The binder covers a helical face of its target, an anti-sigma factor antagonist from Chlorobiales. Small and hydrophobic residues fill the middle of this surface, with positively charged side chains around it.

Target sequence: MNSRQHHAKHFSSYVLFATQNDEDFISLTLNTQVSSSRAVIEVSGELWGGEQSQPLYNEVTRLLEAGQKEVVLNISNVFFANSSGVGLLIRLHVKAEKLGAKLIIANPTPNLKKVFETMNLTQVLHIESAAA

Starting binder: HNGYRLVEEFFTYDDPDDDEKWAFFFGFVYDPNGNLVYAFLRYGYYDDDPEDARRRARREWDRAAEEFLNQ

The two are predicted to dock like this:
């Protein structure tokens, strides 16, 4: 069970820097798992918003428009978010509510949890520390 | 202000999927060692004038930052 062909029971989204100019590309990788009751997106890297984070916006939007009522972002491997990245999380939270769904922000690092608390976002976003 | 640094950032986002125009105002206070010690956020929709939203948020930020630094 150790060939290169074994299925992805490991997270394969741990990732590669951009090709050239690593300063010009900031890593963000996603791995989505859908169950009967909810979808979980494993998010790794950094959230810079804008075009860099467009894949996250697209993936959450896709799941919500497909009728998912609970979408979990596991951000335990997200080590940085700038203001636009935080703004993205807020926009996605509001989009979920408008569609009758719930966006759960799970497992923020201690640094990100402090950022959310300092901005009083723990009363707005659904933040959980032990989500599956 | 006593080695503390105040930083503010304002931006807008027009959601392409909905007719929603967002404005975000962030304020940050860093201590002399560069650590973030206070953050401020106001966000919401705006209709026609994002600069009005910016000015209103900035007044609230100025007041909040002053209160934090004078506690």
């Amino acid at each position: 069970m150790n060939s290169r062909q074994h299925h992805a029971k490991h997270f394969s989204s741990y990732v590669l820097f951009a090709t050239q100019n690593d300063e010009d590309f900031i890593s963000l990788t996603l791995n989505t798992q859908v169950s009967s009751s909810r979808a979980v997106i494993e998010v790794s890297g950094e959230l810079w918003g804008g075009e860099q984070s467009q894949p996250l916006y697209n993936e959450v939007t896709r799941l919500l428009e497909a009728g998912q009522k609970e979408v979990v972002l596991n951000i335990s491997n997200v080590f940085f978010a700038n203001s636009s990245g935080v703004g993205l999380l807020i926009r996605l939270h509001v989009k979920a509510e408008k569609l009758g769904a719930k966006l759960i922000i799970a497992n923020p690092t201690p640094n990100l949890k402090k950022v959310f608390e300092t901005m009083n976002l723990t009363q707005v976003l659904h933040i959980e520390s032990a989500a599956a | 202000h006593n080695g503390y640094r105040l930083v503010e950032e304002f931006f807008t986002y027009d959601d392409p999927d909905d007719d929603e125009k967002w404005a975000f105002f962030f304020g940050f206070v860093y201590d002399p060692n560069g650590n973030l010690v206070y953050a401020f956020l106001r966000y919401g929709y705006y209709d026609d004038d994002p600069e009005d939203a910016r000015r209103r948020a900035r007044r609230e930020w100025d007041r909040a930052a002053e209160e934090f630094l004078n506690q």

The binder, a 71-residue miniprotein, lays three strands across the target's Ser83, Gly87, Ile90, Arg91 and Met119, while an acidic loop reaches the target's Tyr57, Lys95 and Lys98. All structures and binding outcomes here are computed; none has been measured. Each step makes several swaps in the incumbent, the best binder so far, and is judged against it.

## Step 1: the first and third strands

With Phe11Leu + Tyr13Phe + Ala39Asn + Tyr43His, the modelled interface deteriorates sharply. The original residues touch the target's Ser83 and Ser84, Arg91, Thr118 and Ile90, respectively. The variant cannot be placed reliably, so its new contacts are unknown, though putting polar side chains at 39 and 43 may weaken the packing. The start remains the incumbent.

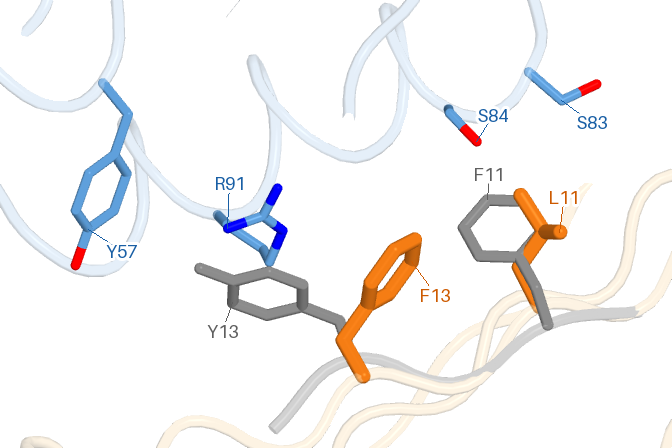
Tyr13Phe and Phe11Leu overlaid on the earlier pose near Ser83, Ser84 and Arg91, with old side chains gray, new ones orange and target residues blue. Dashes in these pictures mark polar contacts in a single prediction; the text follows the consensus of the predictions, so the two can differ.

## Step 2: two acids and a hydroxyl

Glu9Asp + Asp15Glu + Phe28Tyr outperforms the start in silico and becomes the incumbent. The acids keep their hydrogen bonds, position 9 to the target's Ser83 and position 15 to its Tyr57. Tyr28 still rests against the target's Met119 and adds a hydrogen bond to Ser83. That addition plausibly helps, although the binder also moves, costing its Asp17 the bond to Tyr57 and its Asp18 a salt bridge to Lys95.

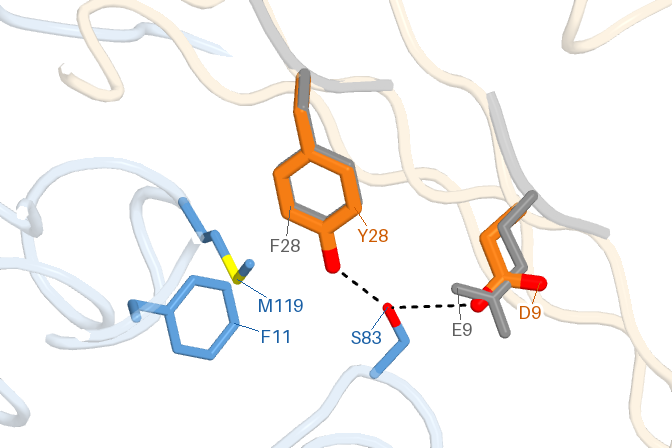
Phe28Tyr and Glu9Asp near the target's Ser83 and Met119, with the old binder overlaid on the new pose.

## Step 3: positions 9, 38 and 41

Asp9Glu + Tyr38Phe + Leu41Ile is predicted to be harmful and is dropped. Glu9 still bonds to the target's Ser83. As the binder shifts, position 41 leaves the target's Leu121 for His6, and Phe38 meets the neighboring His7. Trading a hydrophobic contact for the target's N-terminal stretch may be a poor exchange.

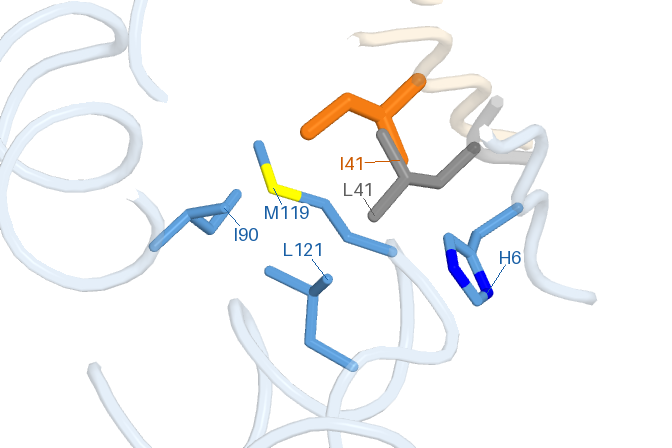
Leu41Ile with the target's His6, Ile90, Met119 and Leu121.

## Step 4: positions 26 and 36

Phe26Ser + Leu36His underperforms badly in silico, and the incumbent stays. Leu36 has no stable partner, whereas Phe26 covers the target's Ser83, Val86 and Met119. No dependable placement emerges, but the lost ring is the likelier cause: serine is too small and polar to cover that patch.

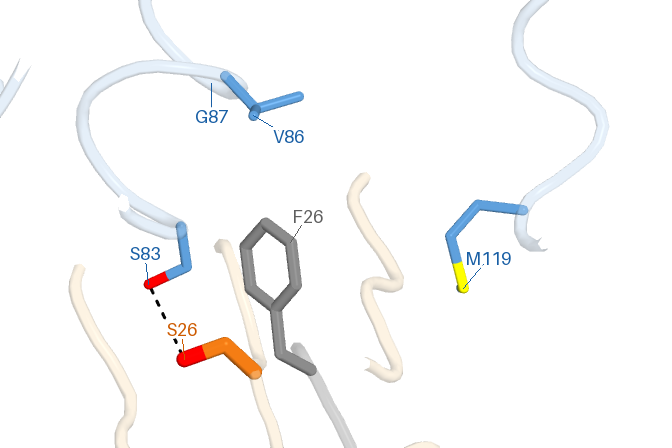
Phe26Ser beside the target's Ser83, Val86, Gly87 and Met119.

## Step 5: positions 26 and 39

Phe26Ile + Ala39Glu is predicted to be very harmful and is discarded, with no trustworthy complex to inspect. Isoleucine keeps position 26 hydrophobic but lacks the ring's broad face. Glutamate brings bulk and charge to where Ala39 nestles against the target's Thr118 and Met119. Either could be responsible.

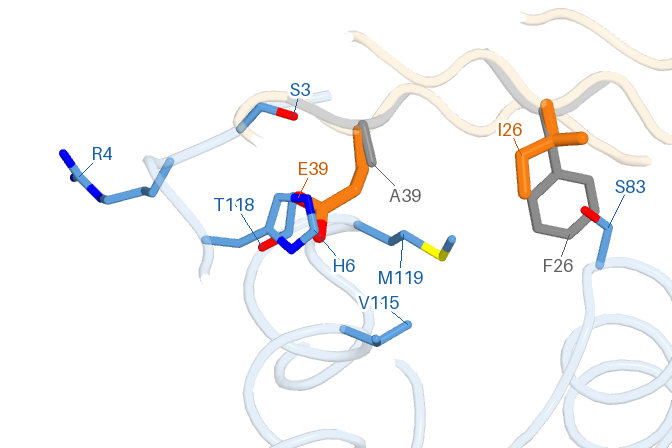
Ala39Glu and Phe26Ile overlaid on the earlier pose near the target's Ser83, Thr118 and Met119.

## Step 6: positions 15, 30 and 38

Under Glu15Phe + Tyr30Arg + Tyr38His, the modelled interface deteriorates greatly, so the incumbent holds. Phe15 leans on the target's Tyr57 and Arg91 but cannot make glutamate's hydrogen bond to Tyr57. Position 30 loses the target's Ser12, while 38 still only grazes Thr118. In the shifted complex, the binder's Tyr13 leaves Arg91 and its Asp18 gains a salt bridge there, apparently too little compensation.

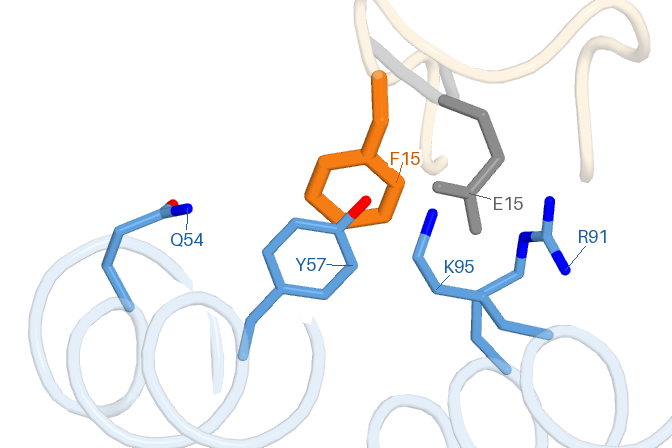
Glu15Phe among the target's Tyr57, Arg91 and Lys95.

## Step 7: two branched side chains

Tyr13Val + Leu41Ile is predicted to be helpful, and both swaps carry forward. The smaller Val13 keeps contact with the target's Arg91. Ile41 gives up the target's Leu121 and only brushes His6, Ile90 and Met119, while the binder's Ala39 slips off Thr118 as the complex rearranges. These contacts do not explain the gain. Leu41Ile also appeared in step 3, so its effect may depend on the accompanying swaps.

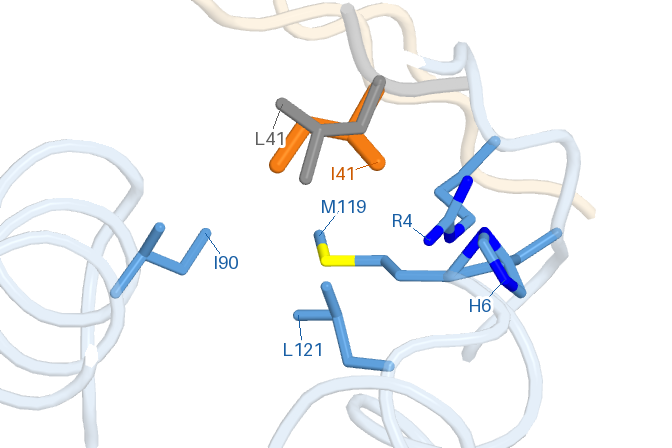
Leu41Ile near the target's His6, Ile90, Met119 and Leu121.

## Step 8: positions 9, 17, 24 and 36

Asp9Glu + Asp17Gly + Phe24Glu + Leu36Tyr falls far short of the incumbent in silico and is rejected without a credible binding geometry. Phe24 lies over the target's Gly87, Ile90 and Arg91, where a carboxylate would probably be costly to bury. Glycine also removes Asp17's salt bridge to the target's Lys95, and the other swaps alter contacts with its Ser83, Ala8 and Lys9.

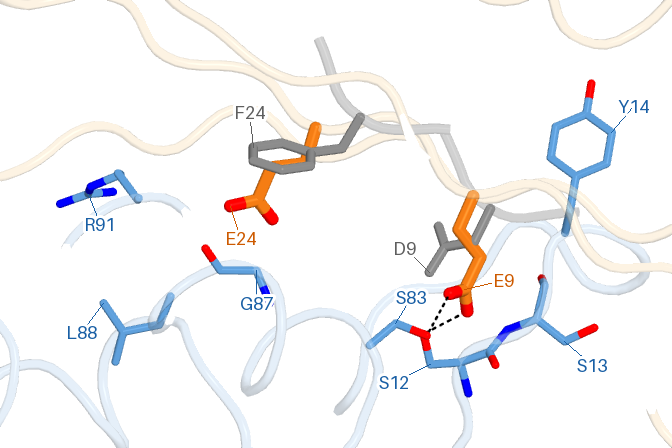
Phe24Glu and Asp9Glu near the target's Ser83, Gly87 and Arg91.

## Step 9: the second and third strands

The modelled interface deteriorates severely with Tyr28Leu + Tyr38Pro + Arg42Tyr, and none is kept. The variant's placement is uncertain. Leucine cannot supply Tyr28's hydrogen bond to the target's Ser83. Positions 38 and 42 only skim the target's N-terminal stretch, but proline lacks a backbone NH and could disrupt the binder's sheet.

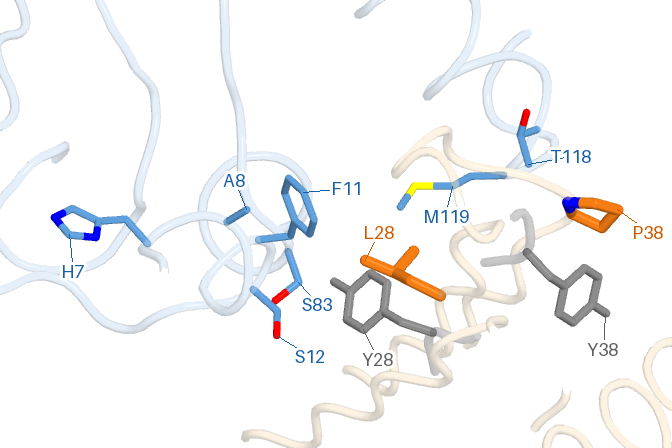
Tyr28Leu and Tyr38Pro near the target's His7, Ala8, Ser83 and Met119.

## Step 10: positions 11 and 45

Phe11Tyr + Tyr45Asn underperforms in silico and is set aside. Tyr11 stays against the target's Ser83 and Ser84 and adds a hydrogen bond to the Ser83 backbone. The shorter Asn45, however, loses tyrosine's bond to the target's Lys98, and the binder moves. A new hydrogen bond does not guarantee a net gain.

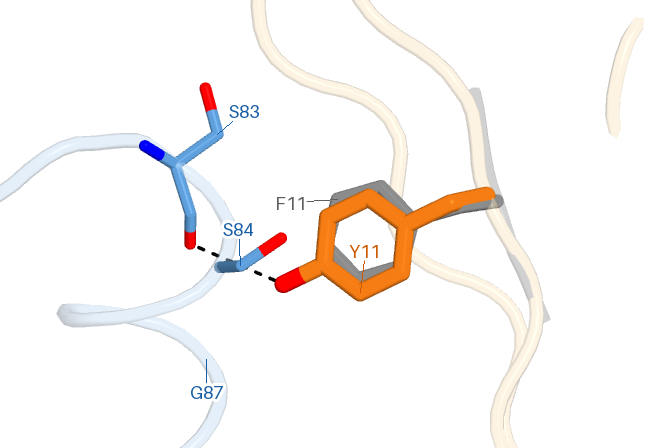
Phe11Tyr beside the target's Ser83, Ser84 and Gly87.

## Step 11: positions 13, 15 and 39

Val13Met + Glu15Gln + Ala39Tyr is predicted to be strongly harmful, leaving the incumbent in place. Met13 reaches beyond the target's Arg91 to Gly87 and Leu88, but neutral Gln15 forfeits the salt bridge to Arg91 and the hydrogen bond to Tyr57. Bulky Tyr39 meets the target's Thr118 and Met119, losing alanine's backbone bond to His7.

The binder shifts, and although its Glu20 picks up Arg91, its Asp9, Pro16 and Asp17 let go of Ser83, Tyr57 and Lys95, respectively. The polar losses seem to outweigh the added packing.

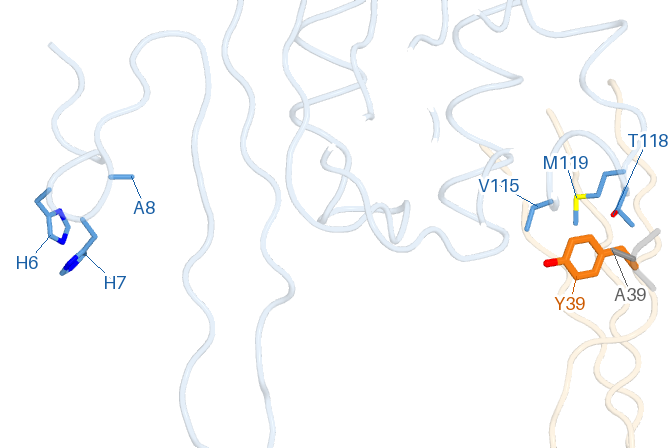
Ala39Tyr near the target's His7, Thr118 and Met119.

## Step 12: positions 15, 24 and 44

With Glu15Ile + Phe24Leu + Gly44Ala, the modelled interface deteriorates drastically, and the variant is dropped. It finds no convincing position on the target. Isoleucine cannot reproduce Glu15's polar links to the target's Tyr57 and Arg91, and leucine probably covers Gly87 and Ile90 less fully than a ring. Gly44 has no lasting contact to lose.

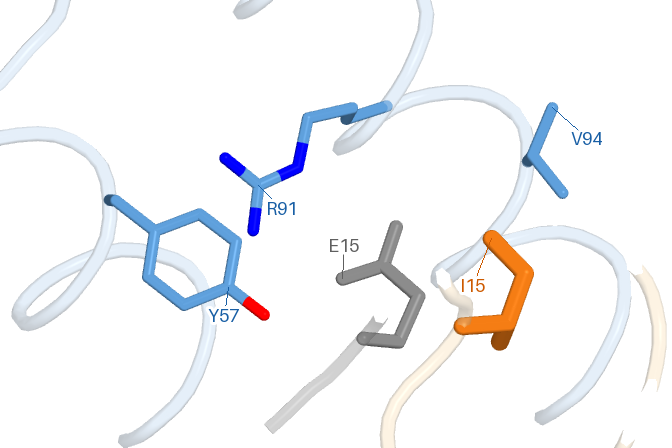
Glu15Ile beside the target's Tyr57, Arg91 and Val94.

## Step 13: positions 11, 20, 37 and 56

Phe11Ile + Glu20Asp + Val37Glu + Arg56Glu outperforms in silico and becomes the incumbent. Ile11 preserves contact with the target's Ser83 and Ser84, Asp20 keeps the salt bridge to Lys98, and position 56, in the binder's helix, stays out of steady contact.

Where Val37 merely grazed the target's Ala8, Glu37 pairs with its Lys114. The binder resettles, and its Leu36 backbone bonds to that lysine too. This new anchor is a plausible source of the gain, though it is not tested alone.

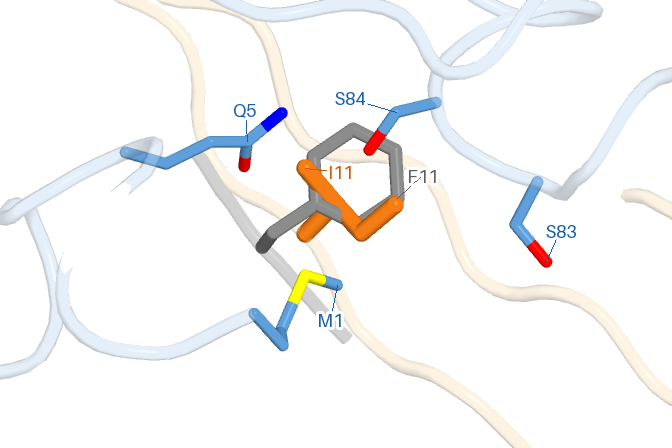
Phe11Ile next to the target's Ser83 and Ser84.

## Step 14: positions 9, 15, 41 and 45

Asp9Leu + Glu15Gln + Ile41Phe + Tyr45Trp is predicted to be highly harmful and is not kept. With the complex unresolved, the reasons are inferred. Acids serving the target's Ser83, Tyr57 and Arg91 disappear, and phenylalanine may crowd Met119 and Leu121, where Ile41 now fits. Tyr45 touches the target's Val94 and Lys98 only lightly.

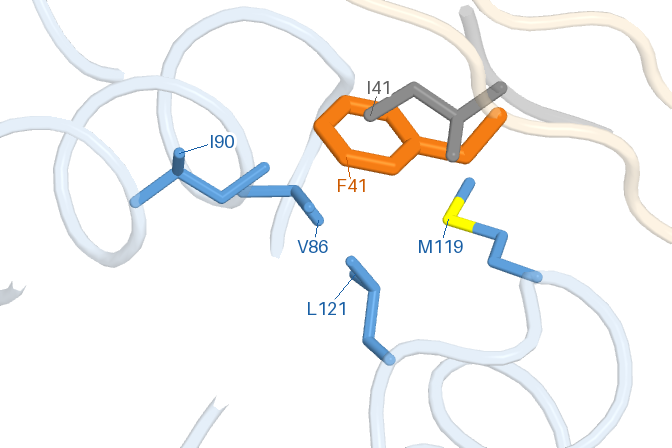
Ile41Phe overlaid on the earlier pose near the target's Ile90, Met119 and Leu121.

## Step 15: the middle strand

Phe24Val + Phe26Leu underperforms by a wide margin in silico, so both rings stay. The replacements are hydrophobic, yet no reliable complex results. Together the rings span the target from Ser83 and Met119 to Ile90 and Arg91, which suggests that size and flat shape matter here as well as greasiness.

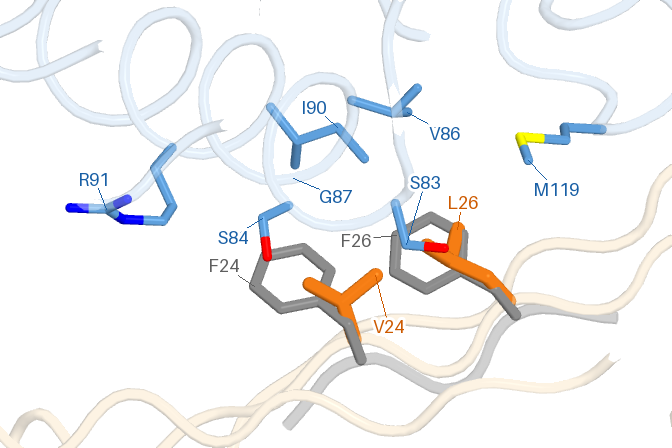
Phe26Leu and Phe24Val overlaid on the earlier pose near the target's Val86, Gly87, Ile90 and Met119.

## Step 16: positions 17 and 45

The modelled interface deteriorates with Asp17Val + Tyr45Gln, and the incumbent stands. Valine removes a possible repulsion from the target's Glu65, but also Asp17's hydrogen bond to Tyr57 and salt bridge to Lys95. Gln45 just reaches the target's Lys98. The binder's Glu15 gains packing against Tyr57, while its Asp18 loses Lys98 and its Trp22 loses Ile90. The acid at 17 seems worth its awkward neighbor.

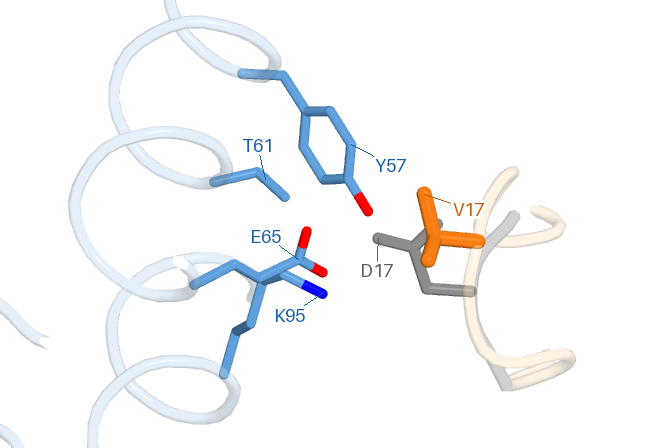
Asp17Val among the target's Tyr57, Glu65 and Lys95.

## Step 17: positions 18, 24 and 37

Asp18Glu + Phe24Leu + Glu37Ser is predicted to do substantial harm and is rejected, its docking uncertain. Position 18, which pairs with the target's Lys98, keeps its charge. More suspect are the loss of the ring over the target's Gly87 and of the acid facing its Lys114.

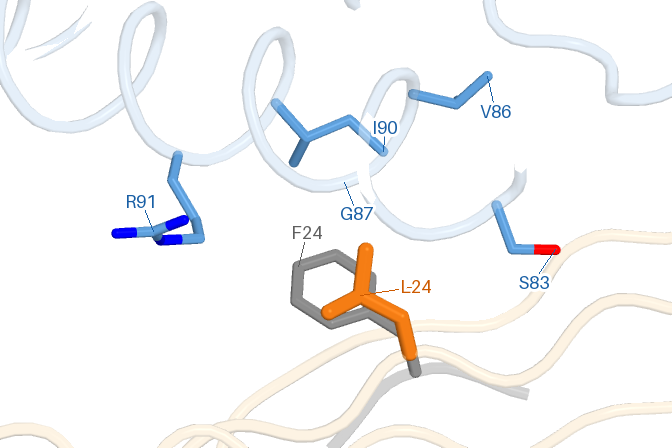
Phe24Leu overlaid on the earlier pose near the target's Gly87, Ile90 and Arg91.

## Step 18: positions 17, 37 and 39

Asp17Trp + Glu37Ala + Ala39Ile heavily underperforms in silico and is discarded, with no firm placement. It removes the acids paired with the target's Lys95 and Lys114. Isoleucine may also push away the backbone at 39, which hydrogen-bonds to the target's Thr118 and Met119.

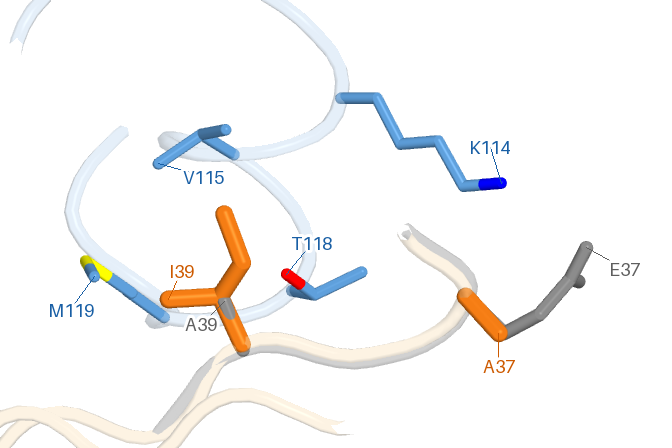
Ala39Ile and Glu37Ala overlaid on the earlier pose near the target's Lys114, Thr118 and Met119.

## The resulting binder

The overall best is the design from step 13, which also carries the swaps of steps 2 and 7. It far outperforms the start in silico, with a confidently predicted interface.

Final binder: HNGYRLVEDFITVDEPDDDDKWAFFFGYVYDPNGNLEYAFIRYGYYDDDPEDARREARREWDRAAEEFLNQ

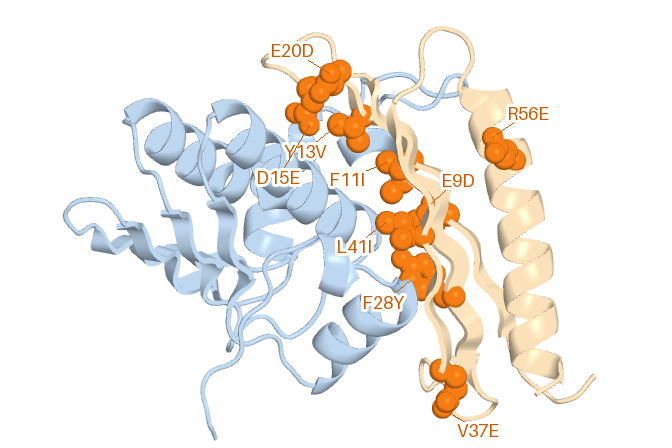
The final complex, with the target pale blue, the binder pale orange and side chains that differ from the start as orange spheres.

## What this target wants

The predictions favor an aromatic middle strand: Trp22, Phe24 and Phe26 covering the target's Val86, Gly87, Ile90, Arg91, Val94 and Met119, with Tyr28 joining Asp9 in hydrogen bonding to the target's Ser83. Around it, branched hydrophobic residues suit binder positions 11, 13 and 41, Tyr43 adds cover on the target's Ile90, and a small Ala39 sits close to its Thr118 and Met119.

At the rim, the predictions favor acids: binder Glu15 for the target's Tyr57 and Arg91, Asp17 for Tyr57 and Lys95, Asp18 and Asp20 for Lys98, and Glu37 for Lys114.

They argue against removing the rings at 24 or 26, enlarging 39, or neutralizing 15, 17 or 37. Because swaps always come in groups, these are recurring patterns rather than isolated effects.